# Mutating an antibody Fv against ribosomal protein uS15c

The target is small ribosomal subunit protein uS15c: MIKNLSVRPSLIPREQRGSVESQVCYLTGRIKRLTEHLDLHGRDYSSQRGLWKIVGKRKRLLIYLFKKDRLRYKSLIGQLDMRGPR

The starting Fv, with heavy (H:) and light (L:) chains each numbered sequentially: VH: QVQLVQSGAEVRKPGASVTVSCKTSGYTFTDHAKVWVRQAPGQGLEWMGVIGPLLGTSYFAQKFKGRVTLTRDTSTSTVFMELSSLRSDDTAIYYCARRARIIIPGNFVPVIDFWGQGTLVTVSS VL: DIVMTQSPLSLPVTPGEAASISCRSSQSLQNSDGINLLDWYLQKPGQSPQLLIYLASNRDTGVPHRFSGSGSGTEFTLKISRVEAEDVGVYYCMQSFGDPTFGQGTKVEIK

Predicted starting complex, target first:
Amino acid sequence: MIKNLSVRPSLIPREQRGSVESQVCYLTGRIKRLTEHLDLHGRDYSSQRGLWKIVGKRKRLLIYLFKKDRLRYKSLIGQLDMRGPR
Amino acid sequence: QVQLVQSGAEVRKPGASVTVSCKTSGYTFTDHAKVWVRQAPGQGLEWMGVIGPLLGTSYFAQKFKGRVTLTRDTSTSTVFMELSSLRSDDTAIYYCARRARIIIPGNFVPVIDFWGQGTLVTVSS
Amino acid sequence: DIVMTQSPLSLPVTPGEAASISCRSSQSLQNSDGINLLDWYLQKPGQSPQLLIYLASNRDTGVPHRFSGSGSGTEFTLKISRVEAEDVGVYYCMQSFGDPTFGQGTKVEIK
């Protein structure tokens, strides 16, 4: 469980909203940890498959949020610092 | 701006251990792995190992397995390299460096983009 | 380990001339997606190494366009179209297809 992805209480206005943003934050932390693992162990194909599944799940949640509420989507993307590596 | 600042020069006798620290700033410490590379006097570059700062796991060149330990302290954004059972041929400048996180779909690209100033470790009897 | 062989090891150049450095690997550095895991670094006198070219042909931010990289598989080239005084130093290729290894270095100096 990746603790650094907990959304602060002031950023979760309702349990249902916090559920979507909280799931994306949780998945983002798992993606970061699994990416670091694969960066060191590039031939771990089981972990690569796990990463693909998690990335797919996060993508579907982000697409849902983008369609439902563009402002929440933009806030979440900014909060998660989803910029490229440079 | 990204900076990696290493601890000062060290002198040791054969058989001893040495620890070099590398304090980083100007970026989110846990977003980038740290690499250690050494350079013996008048020689080229030699890759030693890498530590993932988020998980704290390490991977080493075969030559250094058993003698190198890499650790990190996320609260101070610092990585540490300990080399034990020193020999005279371990005399070198030791560099810490930051790995760029370039993710191309299906690929992990271990490019080194920023380097510390180097730490001279001299092993002499 | 993958052995990286650079040539030449010493390259005296006249300012304004072109320079070409070759790097050959003991096995292909091209992964299954066609990406060549080969980077170029410059170590200027008294300085730490700095990244010039990554993935065979991509210039790092701020690297002058007179530097270009090319090659694929086992043979790679770094070219400097017009050498300037600030380009003096030792150039290293590094592969990351396997456990990373560097070439021996090519010392470029003004003659």

All structures and binding effects described here are inferred by computation, and none has been observed in an experiment.

## CDR-H2 and the target helix around Glu36

H:Leu54 lies against target Lys32 and Arg33, H:Leu55 lies against Arg33 and Glu36, and both make backbone hydrogen bonds to Glu36. H:Arg101 grazes Thr35, while H:Asp113 has no stable contact. What does H:L54F/H:L55S/H:R101V/H:D113S do?

Computed binding goes down, and the starting Fv remains the working design. The mutant cannot be placed reliably on the target, so lost leucine packing is only a possible explanation.

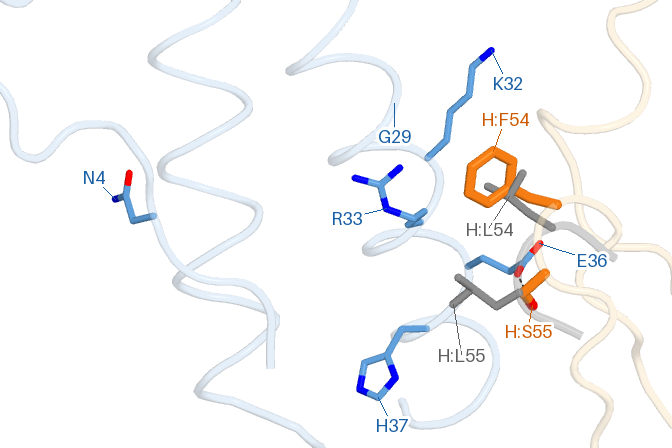
H:L54F/H:L55S near target Lys32, Arg33 and Glu36, with old side chains gray, new ones orange and target residues blue. Here and below, any dashes link polar atoms that lie close in one sampled model; the text follows the consensus of the predictions, so the two can differ.

What about H:L55N/H:S58V, which replaces the same leucine beside target Arg33 and Glu36, along with a serine that brushes Leu40?

This mutant ranks worse and yields no dependable model of the complex. Either mutation could be responsible.

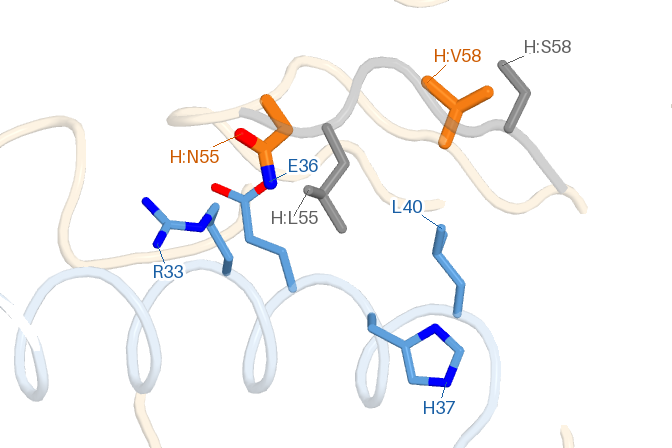
H:L55N/H:S58V with target Arg33, Glu36 and Leu40.

H:Arg99 rests on target Asp39 and hydrogen-bonds to its backbone, whereas H:Asn107 and L:Phe97 have no lasting partners. What happens when they change together with H:Leu55, in H:L55T/H:R99K/H:N107L/L:F97Y?

Computed binding goes up, and this becomes the working design. H:Thr55 keeps the packing and backbone bond with target Glu36 and adds a hydrogen bond, as suits a hydroxyl beside a carboxylate. H:Lys99 preserves the Asp39 contacts, H:Leu107 skims Gln48 and Trp52, and L:Tyr97 gains a backbone hydrogen bond with Arg43.

Elsewhere, H:Ala33 gains a backbone hydrogen bond to Asp39, and H:Arg101 forms a salt bridge with Asp39 and leans on Thr35. H:Phe108 loses packing against Thr35 and Leu38. The richer polar network may explain the gain, but no single mutation can take the credit.

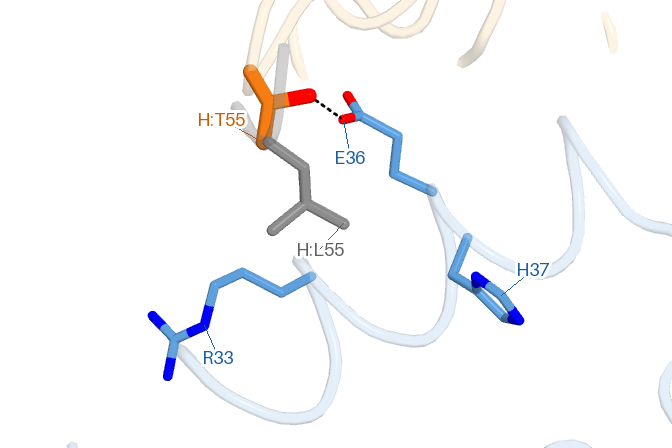
H:L55T beside target Arg33, Glu36 and His37.

H:Tyr27 makes no consistent contact, and H:Gly52 just reaches target Glu36 and Leu40. How does H:Y27S/H:G52F fare?

It ranks far worse, with no trustworthy placement. Glycine has no side chain, so a phenyl ring this close to the helix may not fit, though the change at H:Tyr27 could also matter.

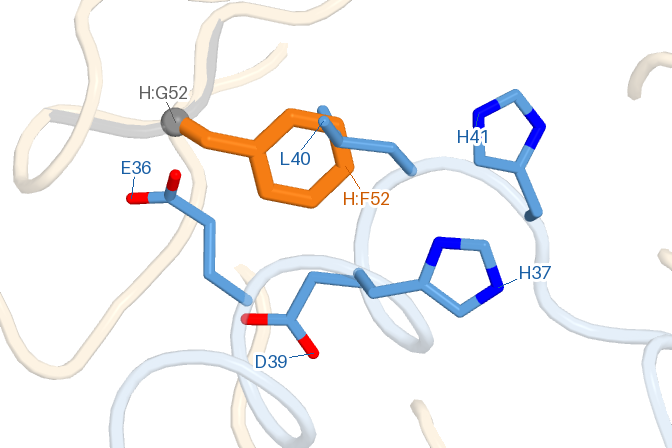
H:G52F laid onto the earlier design's pose, near target Glu36, Asp39 and Leu40.

Suppose we alter the leucine on target Lys32 and Arg33, the threonine bonded to Glu36, a proline grazing Trp52 and the tyrosine bonded to Arg43. What follows from H:L54T/H:T55I/H:P105R/L:Y97R?

The combination is predicted to be harmful. The Fv shifts, keeping backbone bonds to Glu36 and adding others from H:Gly56 and H:Thr57. However, H:Thr54 lacks the leucine's packing, H:Ile55 has no hydroxyl to offer, and neither new arginine finds a steady partner. H:Ala33 also loses its bond to Asp39. These losses apparently outweigh the gains.

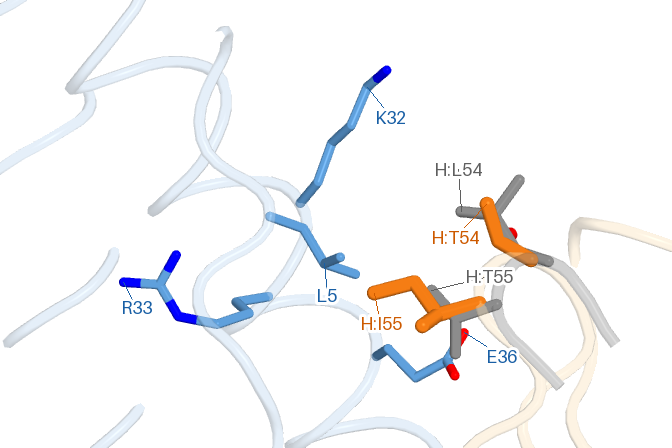
H:L54T/H:T55I near target Lys32, Arg33 and Glu36, with the old binder laid onto the new pose.

## Around target Asp39, Leu40 and Tyr45

H:Ala33, in CDR-H1, sits against target Asp39 and makes a backbone hydrogen bond to it. What is the effect of H:A33Y alone?

Computed binding goes down sharply, and no convincing complex emerges. Alanine probably allows a close approach to Asp39 that the much larger tyrosine blocks.

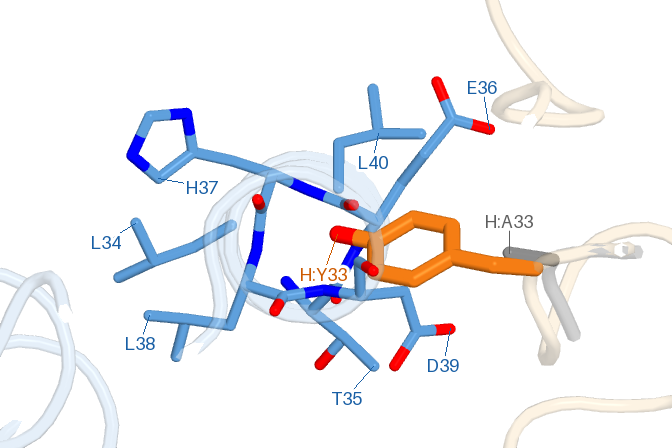
H:A33Y laid onto the earlier design's pose, near target Thr35, Glu36 and Asp39.

H:Pro53 lightly touches target Glu36, and L:Asn31, in CDR-L1, lies against Tyr45. Where does H:P53T/L:N31L rank?

It ranks about level with the working design and is not kept. H:Thr53 makes a backbone hydrogen bond to Glu36, L:Leu31 still meets Tyr45, and L:Asp33 gains packing and a hydrogen bond there. The added contacts bring no evident benefit.

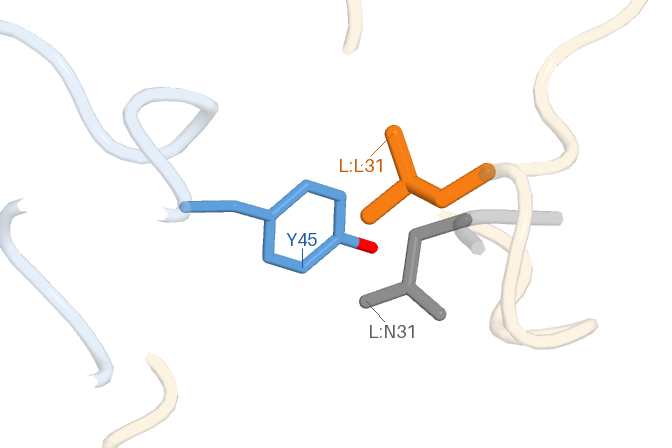
L:N31L beside target Tyr45.

H:Val50, in CDR-H2, makes hydrophobic contact with target Leu40. What comes of shortening it with H:V50A?

The mutation is predicted to be harmless but no improvement, so valine stays. Alanine hardly reaches Leu40, which suggests that this particular packing contributes little.

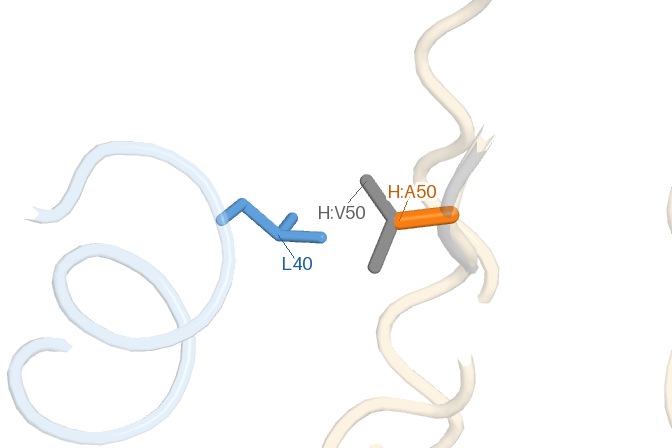
H:V50A near target Leu40, with the old binder laid onto the new pose.

H:Gly26 and L:Ser32 have no regular partners, H:Gly52 skirts target Glu36 and Leu40, and L:Tyr97 bonds with Arg43. What should we expect of H:G26H/H:G52N/L:S32F/L:Y97I?

This mutant ranks far worse, and its position on the target is unresolved. Crowding at H:Gly52 is again a suspect, although the accompanying mutations prevent a firm assignment.

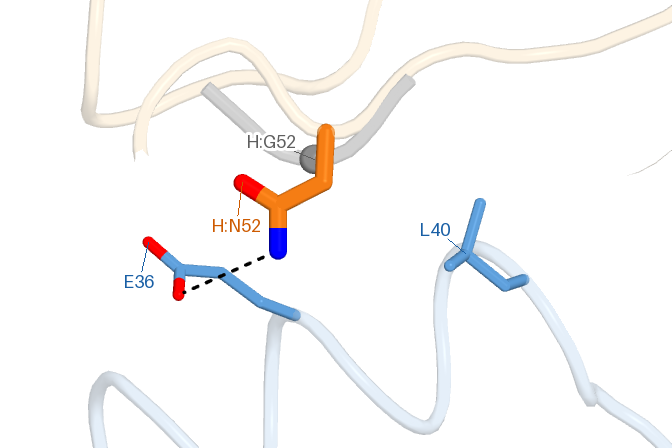
H:G52N with target Glu36 and Leu40.

L:Asn31 rests against the ring of target Tyr45. What if L:N31F puts another aromatic ring there?

Computed binding is essentially unchanged, and the mutation is left behind. Phenylalanine contacts Tyr45 as asparagine and leucine do, so extra hydrophobic surface seems to earn nothing here.

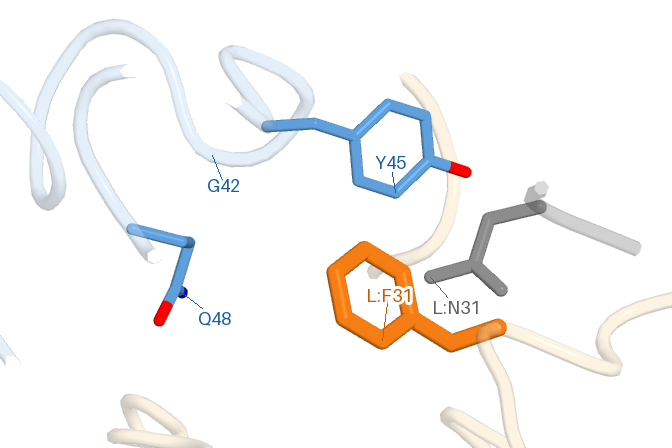
L:N31F with target Gly42, Tyr45 and Gln48.

## CDR-H3 and the target surface from Leu38 to Trp52

H:Ile104 makes only glancing contact with target Trp52. Does moving its side-chain branch, through H:I104L, matter?

The ranking hardly moves, and isoleucine is retained. Leucine touches Trp52 just as lightly, consistent with a position at the edge of the interface.

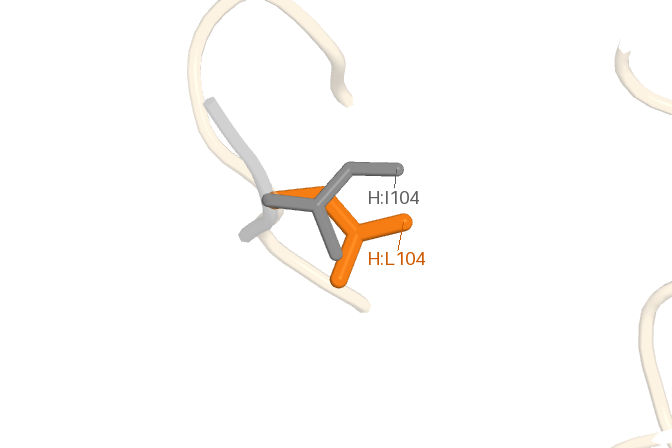
H:I104L, with no target residue close enough to be drawn.

H:Ile51 brushes target Leu40, H:Thr55 bonds to Glu36, H:Lys99 bonds to the Asp39 backbone, and H:Leu107 skims Gln48 and Trp52. How does H:I51D/H:T55K/H:K99H/H:L107H compare?

It is predicted to be very harmful, leaving no reliable structure to inspect. Disrupted bonds to Glu36 and Asp39 could contribute, as could a charge replacing the hydrophobic H:Ile51.

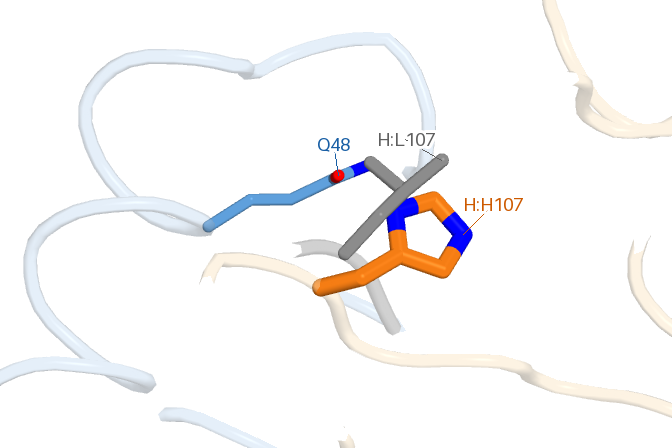
H:L107H near target Gln48.

H:Pro110 has no sustained contact with the target. What does H:P110H change?

The mutant ranks better and becomes the working design. H:His110 fits against target Asp39 and hydrogen-bonds to it, something proline's side chain cannot do. Meanwhile, H:Ala33 loses its bond to Asp39, and packing fades between H:Lys99 and Asp39 and between L:Asn31 and Tyr45. Because the mutation stands alone, the gain belongs to it, probably through the new polar contact.

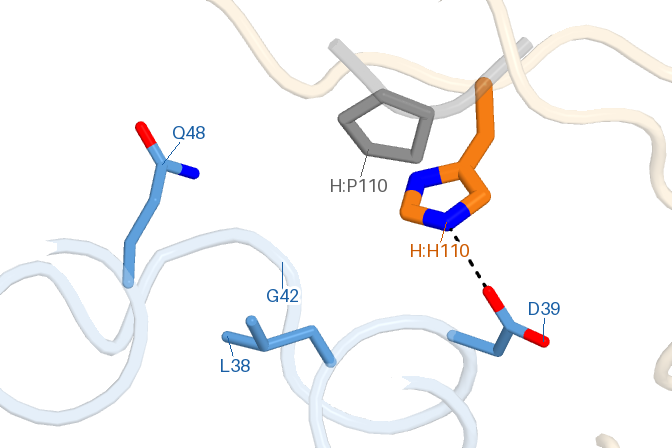
H:P110H with target Leu38, Asp39 and Gly42.

In this working design, H:Phe108 lies against target Thr35, Leu38, Gln48, Leu51 and Trp52, with a backbone hydrogen bond to Gln48. L:Asn31 now only grazes Tyr45. What results from H:F108L/L:N31D?

Computed binding goes up, and both mutations are carried forward. H:Leu108 gives up Thr35 and Leu51 but keeps the other contacts, while L:Asp31 hydrogen-bonds to Tyr45, whose hydroxyl is a natural donor for a carboxylate. H:Leu107 settles against Tyr45, H:His110 bonds to the Leu38 backbone, and H:Ala33 regains its bond to Asp39. The smaller leucine may let the loop seat better, but its share cannot be separated from the aspartate's.

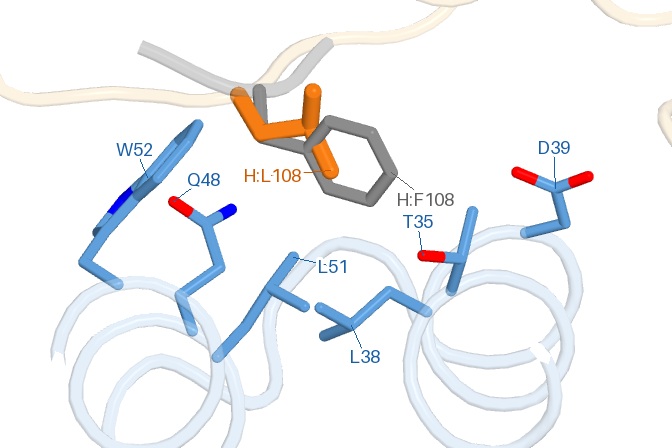
H:F108L among target Leu38, Gln48, Leu51 and Trp52.

H:Lys99 bonds to the backbone of target Asp39, and H:His110 bonds to both Leu38 and Asp39. H:Gly106 just meets Gln48, and H:Asp113 has no steady partner. Where does H:K99Y/H:G106R/H:H110Y/H:D113Q lead?

It ranks worse. Both tyrosines press against Asp39, but the hydrogen bonds of the lysine and histidine disappear. H:Arg106 gains a backbone bond with Trp52, while H:Leu108 loses its packing against Gln48 and Trp52. Bulk around Asp39 seems a poor substitute for well-placed donors.

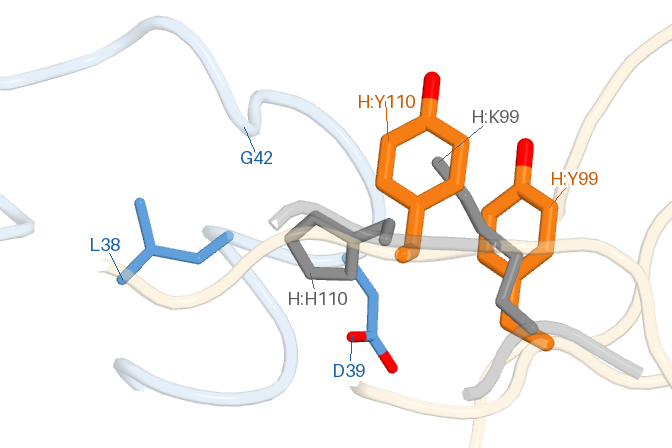
H:H110Y/H:K99Y beside target Leu38, Asp39 and Gly42.

## CDR-H2 beside target Leu40, and the base of CDR-H3

H:Ser58 has no persistent target contact in the working design. What does the extra methyl group of H:S58T do?

Computed binding stays about the same, so serine remains. Threonine just reaches target Leu40, apparently too lightly to matter.

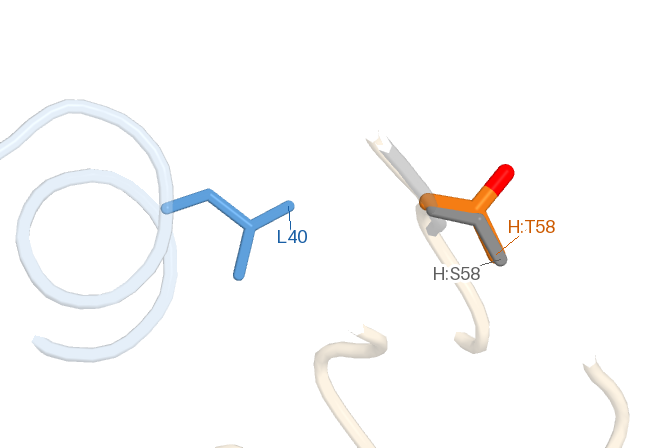
H:S58T near target Leu40, with the old binder laid onto the new pose.

H:Ala100, near the start of CDR-H3, also lacks a stable contact. How does the Fv respond to H:A100P?

Computed binding goes down steeply, and the mutant has no credible placement. Proline restricts the backbone and removes its amide hydrogen, so it may distort the stretch that presents H:Lys99 and H:Arg101 to target Asp39.

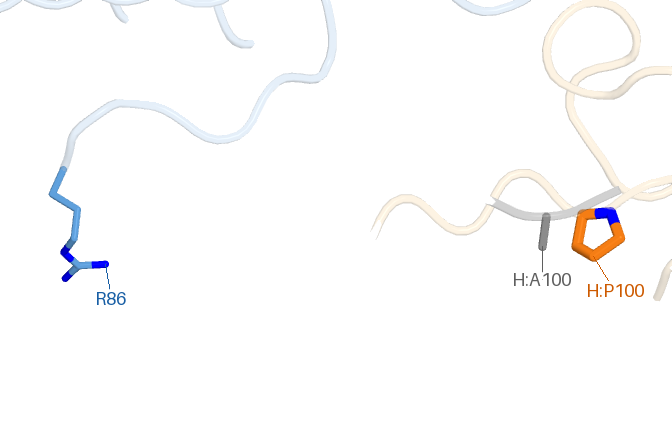
H:A100P with target Arg86.

H:Gly52 sits just within reach of target Glu36 and Leu40. What happens with H:G52L by itself?

The mutant ranks far worse. Leucine does contact Glu36, Asp39 and Leu40, but the Fv shifts, H:Ala33 loses its bond and packing with Asp39, and H:Val50 loses its packing with Leu40. The side chain probably wedges the partners out of register, an explanation that also fits the phenylalanine and asparagine mutants.

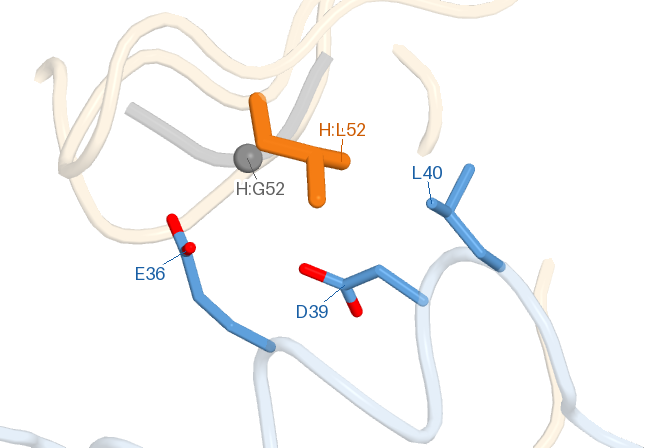
H:G52L with target Glu36, Asp39 and Leu40.

## The whole interface

The best design carries H:L55T/H:R99K/H:N107L/H:F108L/H:P110H/L:N31D/L:F97Y. It ranks far better than the starting Fv, and its interface is predicted with moderate confidence.

Its sequence is: VH: QVQLVQSGAEVRKPGASVTVSCKTSGYTFTDHAKVWVRQAPGQGLEWMGVIGPLTGTSYFAQKFKGRVTLTRDTSTSTVFMELSSLRSDDTAIYYCARKARIIIPGLLVHVIDFWGQGTLVTVSS VL: DIVMTQSPLSLPVTPGEAASISCRSSQSLQDSDGINLLDWYLQKPGQSPQLLIYLASNRDTGVPHRFSGSGSGTEFTLKISRVEAEDVGVYYCMQSYGDPTFGQGTKVEIK

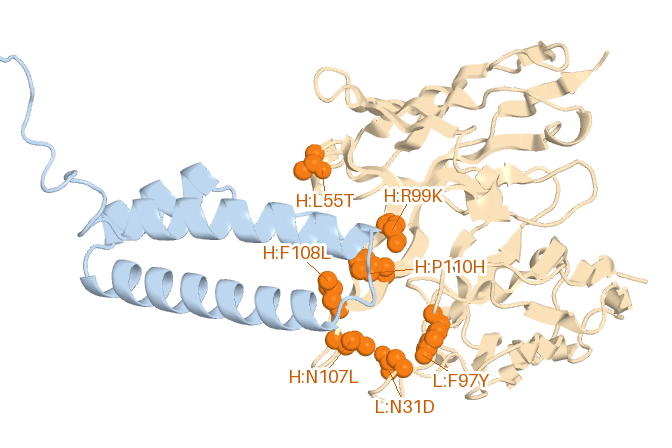
The final complex, with the target pale blue, the binder pale orange and side chains that differ from the start as orange spheres.

What, then, does this target want from a binder? The predictions favor hydrogen-bond donors and positive charge around its acidic residues. Target Asp39 is held by H:Ala33, H:Lys99, H:Arg101 and H:His110, and the histidine is the only improvement isolated by a single mutation. Target Glu36 takes backbone bonds from CDR-H2 and a further bond from the small, hydroxyl-bearing H:Thr55.

Around this polar center, the models favor aliphatic packing: H:Leu54 on target Lys32 and Arg33, H:Leu108 on Leu38, Gln48 and Trp52, H:Ile103 on Trp52, and H:Leu107 on Tyr45. The light chain supplies an acceptor for Tyr45 in L:Asp31, while L:Leu37 and L:Tyr97 lie against Arg43. Support for these choices comes from modelled contacts and combined mutations, so it is less direct.

The predictions are largely indifferent to modest changes at H:Val50 and H:Ile104, or to threonine in place of H:Ser58. They argue against a side chain at H:Gly52, bulk at H:Ala33, proline at H:Ala100 and, less certainly, trading the donors around target Asp39 for aromatic packing. They favor keeping those glycine and alanine positions as they are, probably because these give the loops the room and shape to reach the helix.